Side-chain requirements of a minibinder against a Burkholderia phosphohydrolase

The binder covered a surface formed by two helices, an adjoining loop and the C-terminal tail of a metal-dependent phosphohydrolase from the Burkholderia cepacia complex. On this surface, hydrophobic side chains lay beside a run of acidic ones. All structures and binding effects described here were predicted by computation, not measured in the laboratory.

Target sequence: MPRTDIVIASGHYFDFLNPGASEIFVEDIAQSLSLICRFGGHTRDRRMYSVAQHSVLASYLVPPMYAVDALMHDAAEAVLGDMVKPLKNLLADYRALEFTVEQALFTRFDVRFPLPDCVKHVDRVLLSTEQRDIAARHHGEWESTREVEPLPDRIIPVSSDDAYEMFMARYEELRPDDRSRRRATPSLRVEAA

Starting sequence of the 82-residue binder: MSEEELKETWKELKKELREKLKNKKFPDKKLRKKIFDYLKEKYKGASPIQIAMRVAKFKIRGILDEEGFKELMEKVKELMKQ

Computed backbone of the complex, before any changes:
């Protein structure tokens, strides 16, 4: 039988057939999401635009009571990767596995499942904005079939390091003292220290 | 502001922030204004949310205390109303 687990940033194993029994912390999620480029990497000018930055932006665009749900809505991608929707739609077994991994992670991180409608709406707004500002330029009718209006202001990609830290800062802001879902708190440091 | 001028502004701002750290102090209101003005210029034309993300990073890195964090986040909220 082939291997059904992967090692994650903390050194623990995440088992796709036993996701609820797998130990995973918010730092593992933030590290992975900050290193995953959206659009399968097909961004304009070879710019890195991480799932982590997308998630942090989403958390600011929903009502505060749903900010954690927005921040964590793509948590499963930390172990599954970011598969583009046209490919995912061809792979029923992948979608079934994704559903079970999502449920396990949302349960572990106390994220509402199913996700609130406002989170889904903001995700569509961000997709529209990201397609305008970040995804490879489109030369066809794609613009005219855009689902929702993008944000008026543009998105500027930040580095993977910045995205990781911004994700962790947002999580700390939204869930202060959440010891059970975090590893030991890293030492505070200023840039020059 | 040109990219070069913004880089020089950041250099000077970093020096002031390092001096505060050396003296075990957090930025006063004057230095917080410099931080915010720098971030406004850096993210000019971008969503004010990106300023909020940077302010949050400064807080977790220990550059800002709670008072400074709250003050700068209120300024971001004011920008978002415009």
């Amino acid at each position: 039988m082939p291997r059904t687990d992967i090692v994650i940033a903390s050194g623990h194993y995440f088992d796709f057939l036993n996701p609820g029994a797998s130990e995973i912390f918010v730092e593992d999620i933030a590290q992975s999401l900050s290193l995953i480029c959206r659009f399968g990497g097909h961004t304009r000018d070879r710019r890195m635009y991480s799932v982590a930055q997308h998630s942090v932006l989403a958390s600011y665009l929903v009502p505060p009571m749903y900010a954690v749900d927005a921040l964590m809505h793509d948590a499963a991608e930390a172990v599954l990767g970011d598969m583009v929707k046209p490919l995912k739609n061809l792979l029923a077994d992948y979608r079934a596995l994704e559903f079970t991994v999502e449920q396990a992670l949302f349960t572990r991180f106390d994220v509402r499942f199913p996700l609130p409608d406002c989170v889904k709406h903001v995700d569509r707004v961000l997709l529209s904005t990201e397609q305008r500002d970040i995804a490879a330029r489109h030369h066809g009718e794609w613009e005219s079939t855009r689902e929702v209006e993008p944000l008026p202001d543009r998105i500027i990609p930040v580095s993977s390091d910045d995205a990781y830290e911004m994700f962790m800062a947002r999580y700390e802001e939204l869930r202060p003292d959440d010891r059970s879902r975090r590893r030991a708190t890293p030492s505070l440091r200023v840039e020059a220290a | 502001m040109s990219e070069e001028e913004l880089k020089e502004t950041w250099k000077e701002l970093k020096k002031e922030l390092r001096e505060k750290l050396k003296n075990k102090k957090f930025p006063d209101k004057k230095l917080r204004k410099k931080i915010f003005d720098y971030l406004k210029e850096k993210y000019k034309g971008a969503s004010p949310i990106q300023i909020a993300m940077r302010v949050a990073k400064f807080k977790i890195r220990g550059i800002l205390d709670e008072e400074g964090f709250k003050e700068l986040m209120e300024k971001v909220k004011e920008l978002m109303k415009q």

Most of the starting contacts came from the binder's third helix. Its Ile49, Ala52 and Met53 lay on a hydrophobic patch around target Tyr60, while its Arg54, Lys57 and Arg61 paired with acidic residues. Each design was made from the best one so far, called the current lead, and compared with it.

(1) R61F replaced a third-helix arginine that formed salt bridges with target Glu165 and Glu191. Relative to the starting design, the mutation gave a poorer predicted binder, and it was not kept. No reliable bound arrangement emerged, but the likely cost was the loss of a positive charge between acidic partners, which an aromatic ring cannot supply.

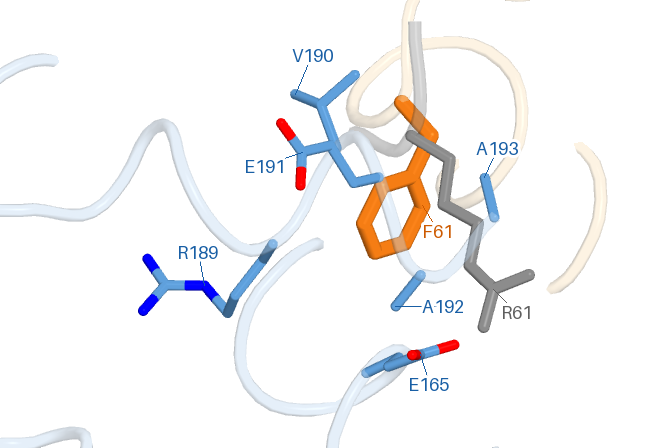
Binder R61F near target Glu165 and Glu191, with the old side chain gray, the new one orange and target residues blue. Dashes in these pictures mark polar contacts in a single prediction; some don't hold up in repeat predictions, and the text doesn't count them.

(2) A52Y placed an aromatic ring where a third-helix alanine had rested against target Tyr60. On this prediction, the mutation would make binding weaker, so alanine stayed. The new contacts could not be determined with confidence. A space suited to a methyl group may have been too tight for tyrosine.

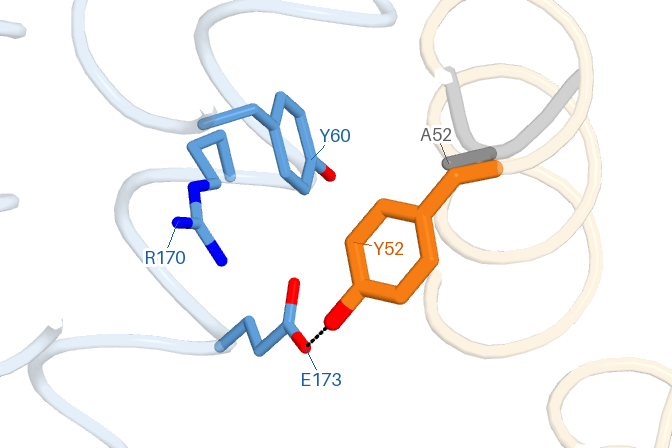
Binder A52Y beside target Tyr60, Arg170 and Glu173.

(3) Q50A shortened a third-helix glutamine that lay against target Ile156 and hydrogen-bonded to its backbone. What the mutation did to predicted binding was weaken it, and the current lead stood. Although the binder's placement was uncertain, an alanine side chain cannot form that hydrogen bond, so an anchor to the target loop was probably lost.

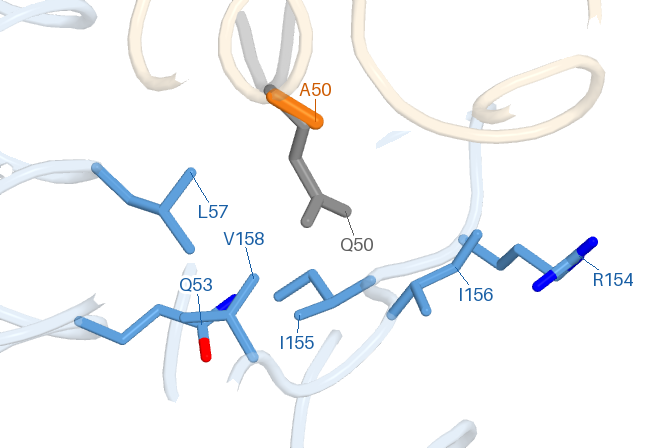
Binder Q50A, laid onto the earlier design's pose, near target Gln53, Ile156 and Val158.

(4) K44E and A46Q altered the binder loop before the third helix, where Lys44 made a backbone hydrogen bond with target Arg154 and Ala46 touched target Ile156. The binder carrying both was predicted to underperform the current lead and was set aside. It could not be placed reliably on the target. Either the reversed charge or the added bulk might have disturbed the fit between the loops.

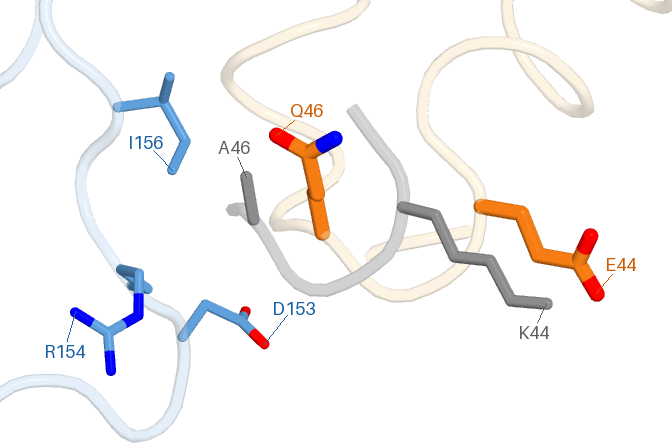
Binder K44E and A46Q beside target Asp153, Arg154 and Ile156.

(5) A46K lengthened the loop alanine next to target Ile156, while K57G removed a third-helix lysine that paired with target Asp162 and leaned on Glu165. The computed verdict was that the pair destabilized binding, and neither was retained. No trustworthy complex was obtained. A lost salt bridge, a helix loosened by glycine and crowding at the loop were all plausible causes.

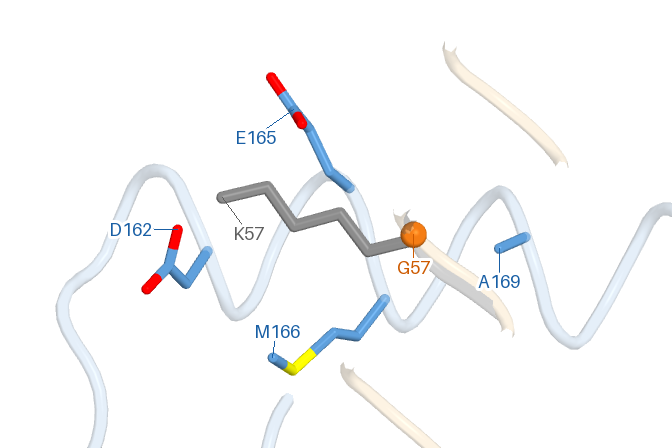
Binder K57G, laid onto the earlier design's pose, near target Asp162, Glu165 and Met166.

(6) I60Y exchanged a third-helix isoleucine that touched target Ala169 for tyrosine. The predicted outcome was a much more stable complex, and this design became the current lead. The new binder Tyr60 spread across target Glu165, Met168, Ala169 and Pro186, and binder Arg61 settled against target Glu165. The ring probably covered surface that the shorter isoleucine had left exposed.

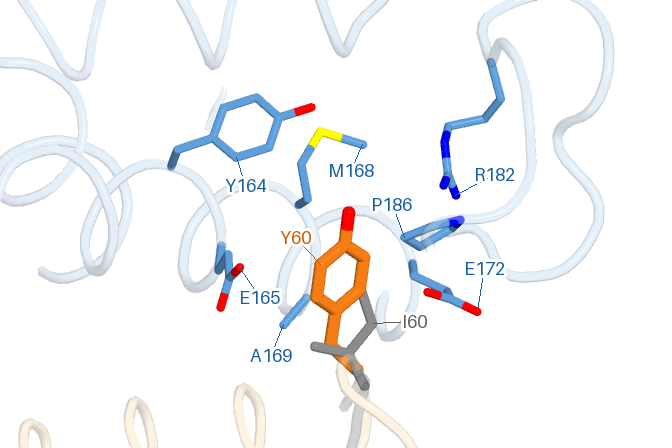
Binder I60Y among target Glu165, Met168, Ala169 and Pro186.

(7) A56F enlarged a third-helix alanine that only grazed target Tyr60, Ala169 and Glu173. Relative to the current lead, the mutation produced a far poorer predicted binder and was dropped. The bound arrangement was left unresolved. The light contacts of alanine probably marked a narrow gap, with too little room for a phenyl ring.

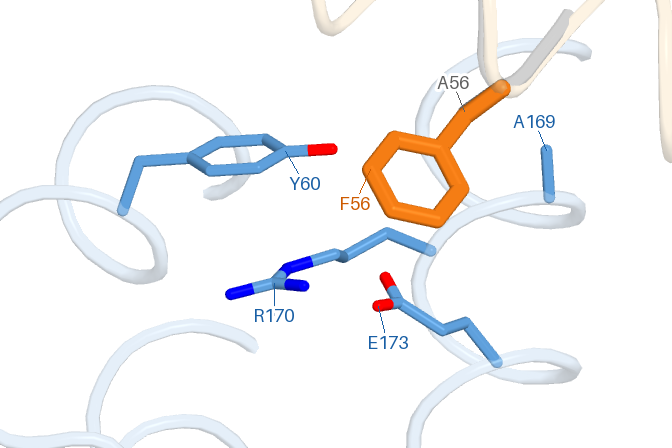
Binder A56F near target Tyr60, Ala169, Arg170 and Glu173.

(8) A56G removed the methyl group of the same alanine, which lay at the edge of contact with target Tyr60, Ala169 and Glu173. On this prediction, binding would be about the same, so the current lead was unchanged. Glycine kept only a faint contact with target Ala169, and the methyl group appeared to have contributed little.

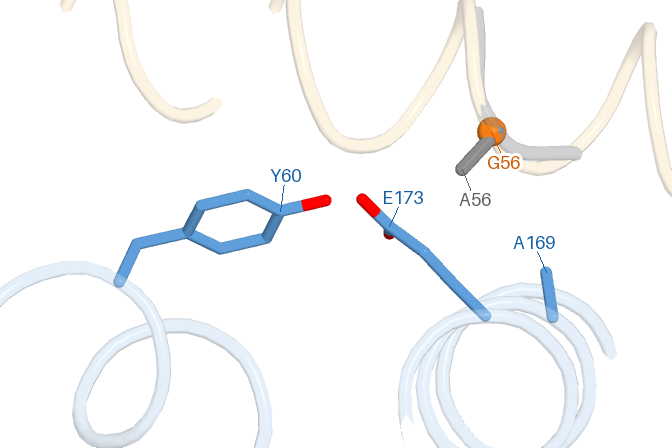
Binder A56G near target Tyr60, Ala169 and Glu173.

(9) W10H replaced a first-helix tryptophan resting on target Ala193, and Y60I removed the ring covering target Glu165, Met168, Ala169 and Pro186. What the pair did to modelled binding was weaken it greatly, and neither was kept. Binder His10 found no steady partner and binder Ile60 reached only target Ala169, while contacts shifted elsewhere. Design 6 suggested that losing tyrosine accounted for much of the decline, though W10H may have added to it.

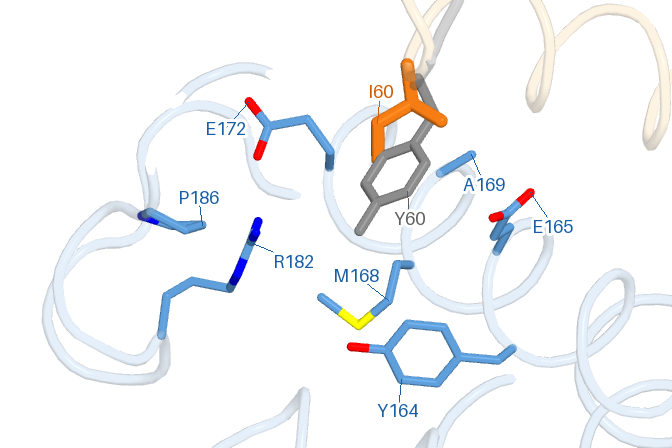
Binder Y60I among target Glu165, Met168, Ala169 and Pro186.

(10) Q50E made acidic the glutamine bonded to the backbone of target Ile156. R61Q neutralized the arginine that paired with target Glu165 and lay close to the like-charged target Arg189. The binder carrying both fell far short of the current lead in predicted binding and was discarded. Binder Glu50 kept its contacts and Gln61 made only a hydrogen bond to target Glu165, while binder Ala46, Ser47 and Ile49 lost contacts. Making the binder more negative probably suited this acidic surface poorly, although the mutations were not separated.

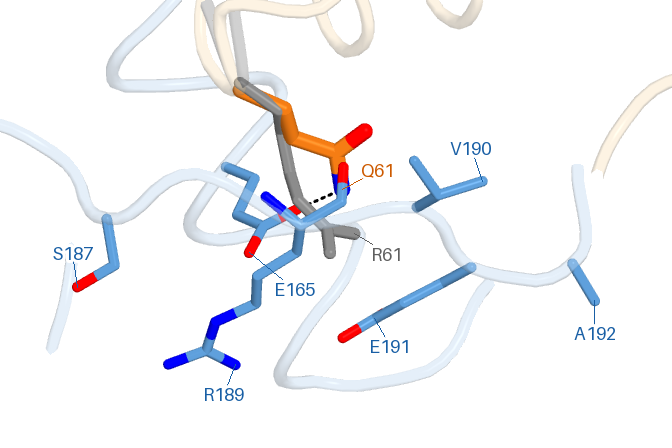
Binder R61Q near target Glu165, Arg189 and Glu191.

(11) M53W enlarged the third-helix methionine nestled among target Val56, Leu57, Tyr60 and Met166, and F69R replaced a fourth-helix phenylalanine lying against target Glu173. The computed verdict was strongly destabilizing, so the current lead remained. No dependable contacts could be assigned. Rigid tryptophan may not have fitted where flexible methionine did, but the arginine could also have been responsible.

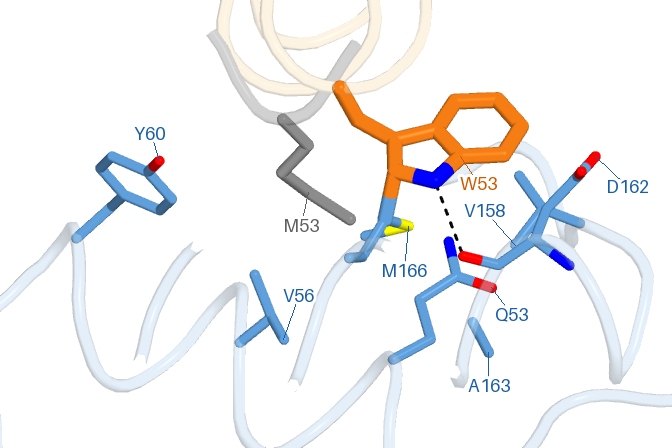
Binder M53W among target Val56, Tyr60 and Met166.

(12) R54G removed a third-helix arginine that formed a salt bridge with target Asp162 and lay against Met166. The predicted outcome was a more stable complex, and the design became the current lead. Glycine scarcely reached target Met166, and binder Ser47 traded a backbone hydrogen bond with target Arg154 for contact with Asp153. Binder Ile49 and Lys57 also lost interactions. These changes did not explain the gain; possibly the long arginine had been awkward to accommodate.

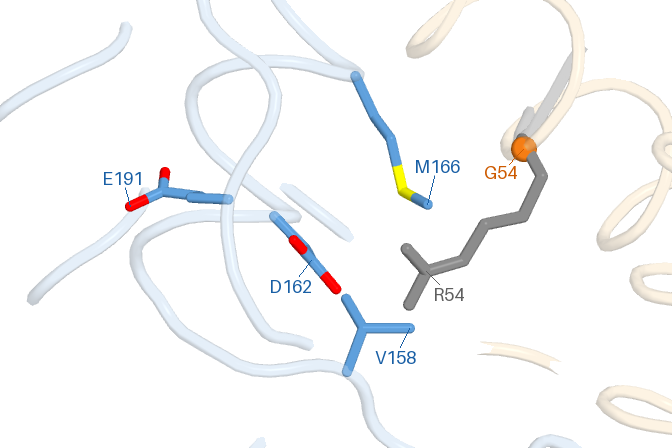
Binder R54G near target Val158, Asp162 and Met166.

(13) G54D and A56S introduced short polar side chains into the third helix, where glycine had brushed target Met166 and alanine had brushed target Tyr60 and Ala169. Relative to the current lead, the pair made a better predicted binder, and both were carried forward. Binder Asp54 rested on target Met166, binder Ser56 hydrogen-bonded to target Glu173, and binder Gly45 gained a backbone hydrogen bond with target Arg154. Serine plausibly supplied a polar partner small enough for the gap, but neither mutation could be credited alone.

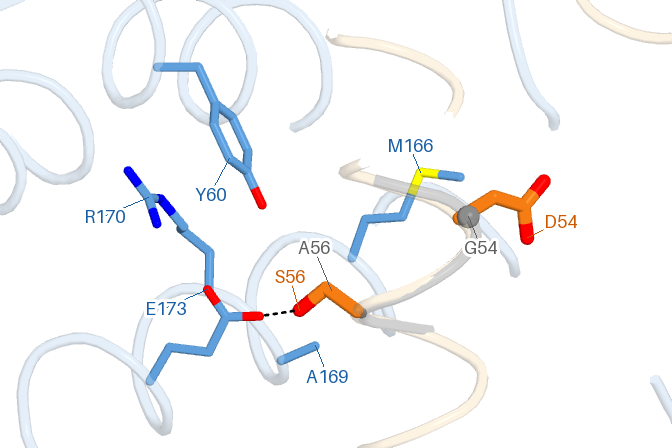
Binder G54D and A56S near target Tyr60, Met166, Ala169 and Glu173.

(14) K14H changed a first-helix lysine touching target Ala193. R61K changed the arginine that paired with target Glu165 and met the target's tail at Arg189, Ala192 and Ala193. On this prediction, the mutations would make little difference to binding, and they were not adopted. Binder His14 contacted target Val190 and Glu191, while binder Lys61 kept the salt bridge and hydrogen-bonded to the backbone of target Arg189. The preserved charge may have mattered more than the particular tail contacts.

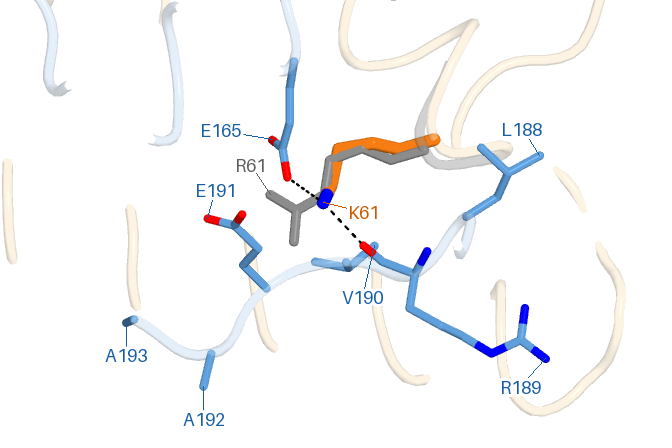
Binder R61K near target Glu165, Arg189 and Val190.

(15) S47H enlarged a loop serine touching target Asp153, and Q50I replaced the glutamine bonded to the backbone of target Ile156. What they did to predicted binding was weaken it, so the current lead stood. Binder His47 added contacts with target Leu151 and Arg154, but binder Ile50 lacked the hydrogen bond and hardly met the target. Binder Lys42 and Tyr43 also lost contacts. The missing glutamine was the likelier cause given design 3, although this pair did not isolate it.

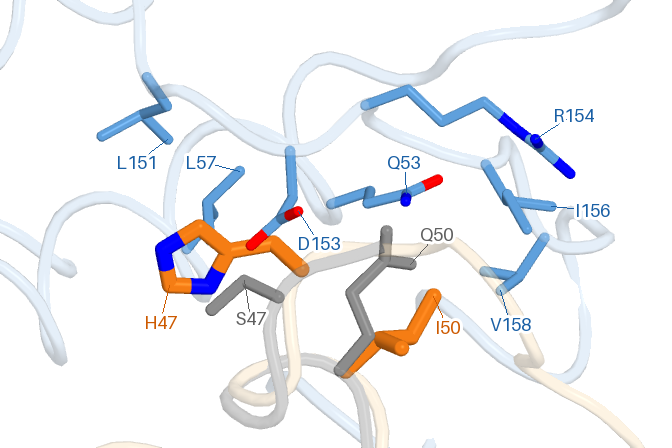
Binder S47H and Q50I near target Leu151, Asp153, Arg154 and Ile156.

(16) Y60I, now on its own, replaced the binder tyrosine lying across target Glu165, Met168 and Ala169. The binder carrying it was predicted to underperform the current lead, and tyrosine was retained. Isoleucine still touched target Met168 and Ala169, but neither it nor binder Arg61 packed against target Glu165. This supported the inference that a broad ring covered the target helix better than a short branched chain.

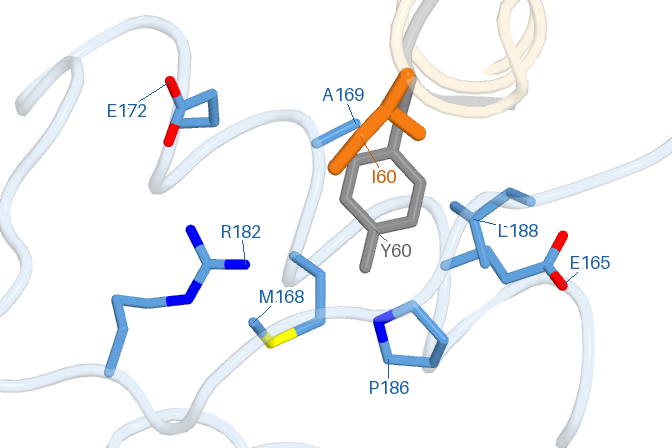
Binder Y60I beside target Glu165, Met168 and Ala169.

(17) K57R replaced the third-helix lysine that paired with target Asp162 and lay along Glu165 and Met166. The computed verdict was roughly neutral for binding, and lysine stayed. Arginine kept those contacts and added a salt bridge to target Glu165, while binder Asp54 came close to the like-charged target Asp162. That repulsion may have offset the added attraction.

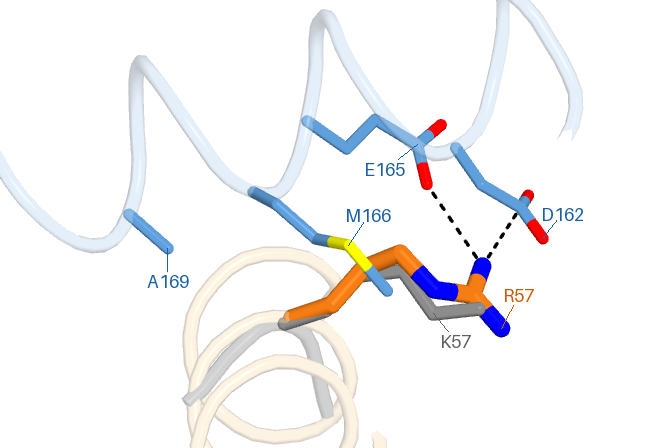
Binder K57R beside target Asp162, Glu165 and Met166.

(18) Y60W enlarged the binder ring that covered target Glu165, Met168 and Ala169. The predicted outcome was a complex of about the same stability, so the current lead was kept. Tryptophan preserved those contacts and extended to target Glu172 and Pro186. Tyrosine had presumably already captured most of the benefit available to an aromatic side chain.

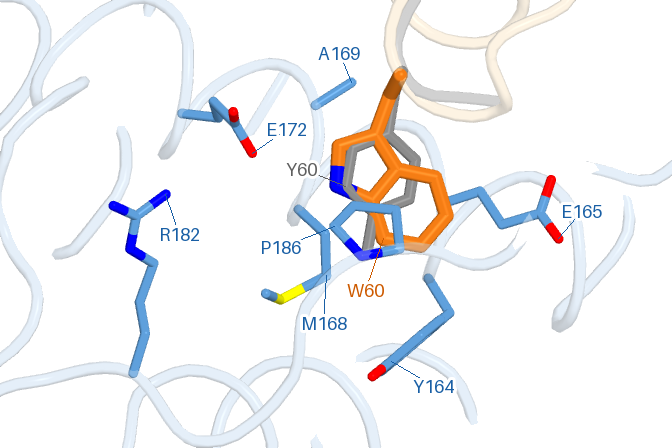
Binder Y60W among target Glu165, Met168, Ala169, Glu172 and Pro186.

The best design overall was design 13, which differed from the start by R54D, A56S and I60Y. It was predicted to bind far better than the starting design, and its interface was modelled with confidence.

Final sequence: MSEEELKETWKELKKELREKLKNKKFPDKKLRKKIFDYLKEKYKGASPIQIAMDVSKFKYRGILDEEGFKELMEKVKELMKQ

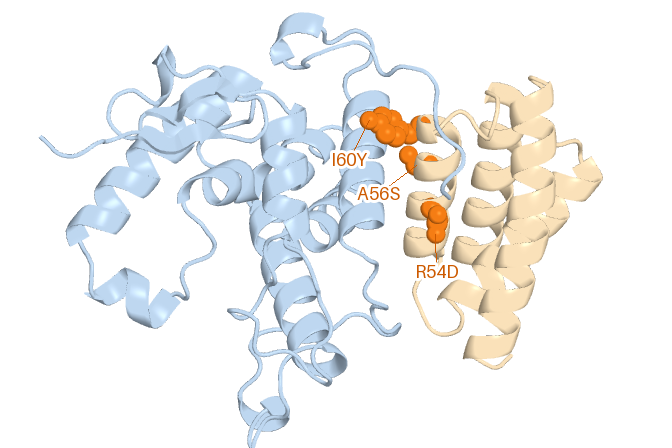
The whole final complex, with the target pale blue, the binder pale orange and the side chains that differ from the start as orange spheres.

Taken together, the predictions favored an interface carried by the binder's third helix. The clearest preference was for an aromatic residue at binder position 60, either tyrosine or tryptophan, lying over target Glu165, Met168 and Ala169. They also favored glutamine at binder position 50, bonded to the backbone of target Ile156, and lysine or arginine at binder positions 57 and 61, facing target Asp162 and Glu165. Binder Ile49, Ala52 and Met53 covered the hydrophobic patch, although only Ala52 was varied alone. Short side chains suited binder positions 54 and 56, with aspartate and serine the best combination tried.

The predictions argued against bulky rings at binder positions 52 and 56, against removing the positive charge at 61, and against arginine at 54 despite its salt bridge. Tryptophan at binder position 53, glycine at 57 and the loop substitutions at 44 and 46 were also disfavored, though only in paired mutations. On this surface, predicted binding appeared to depend on fitting each side chain to the space and charge opposite it, and added contacts alone were not enough.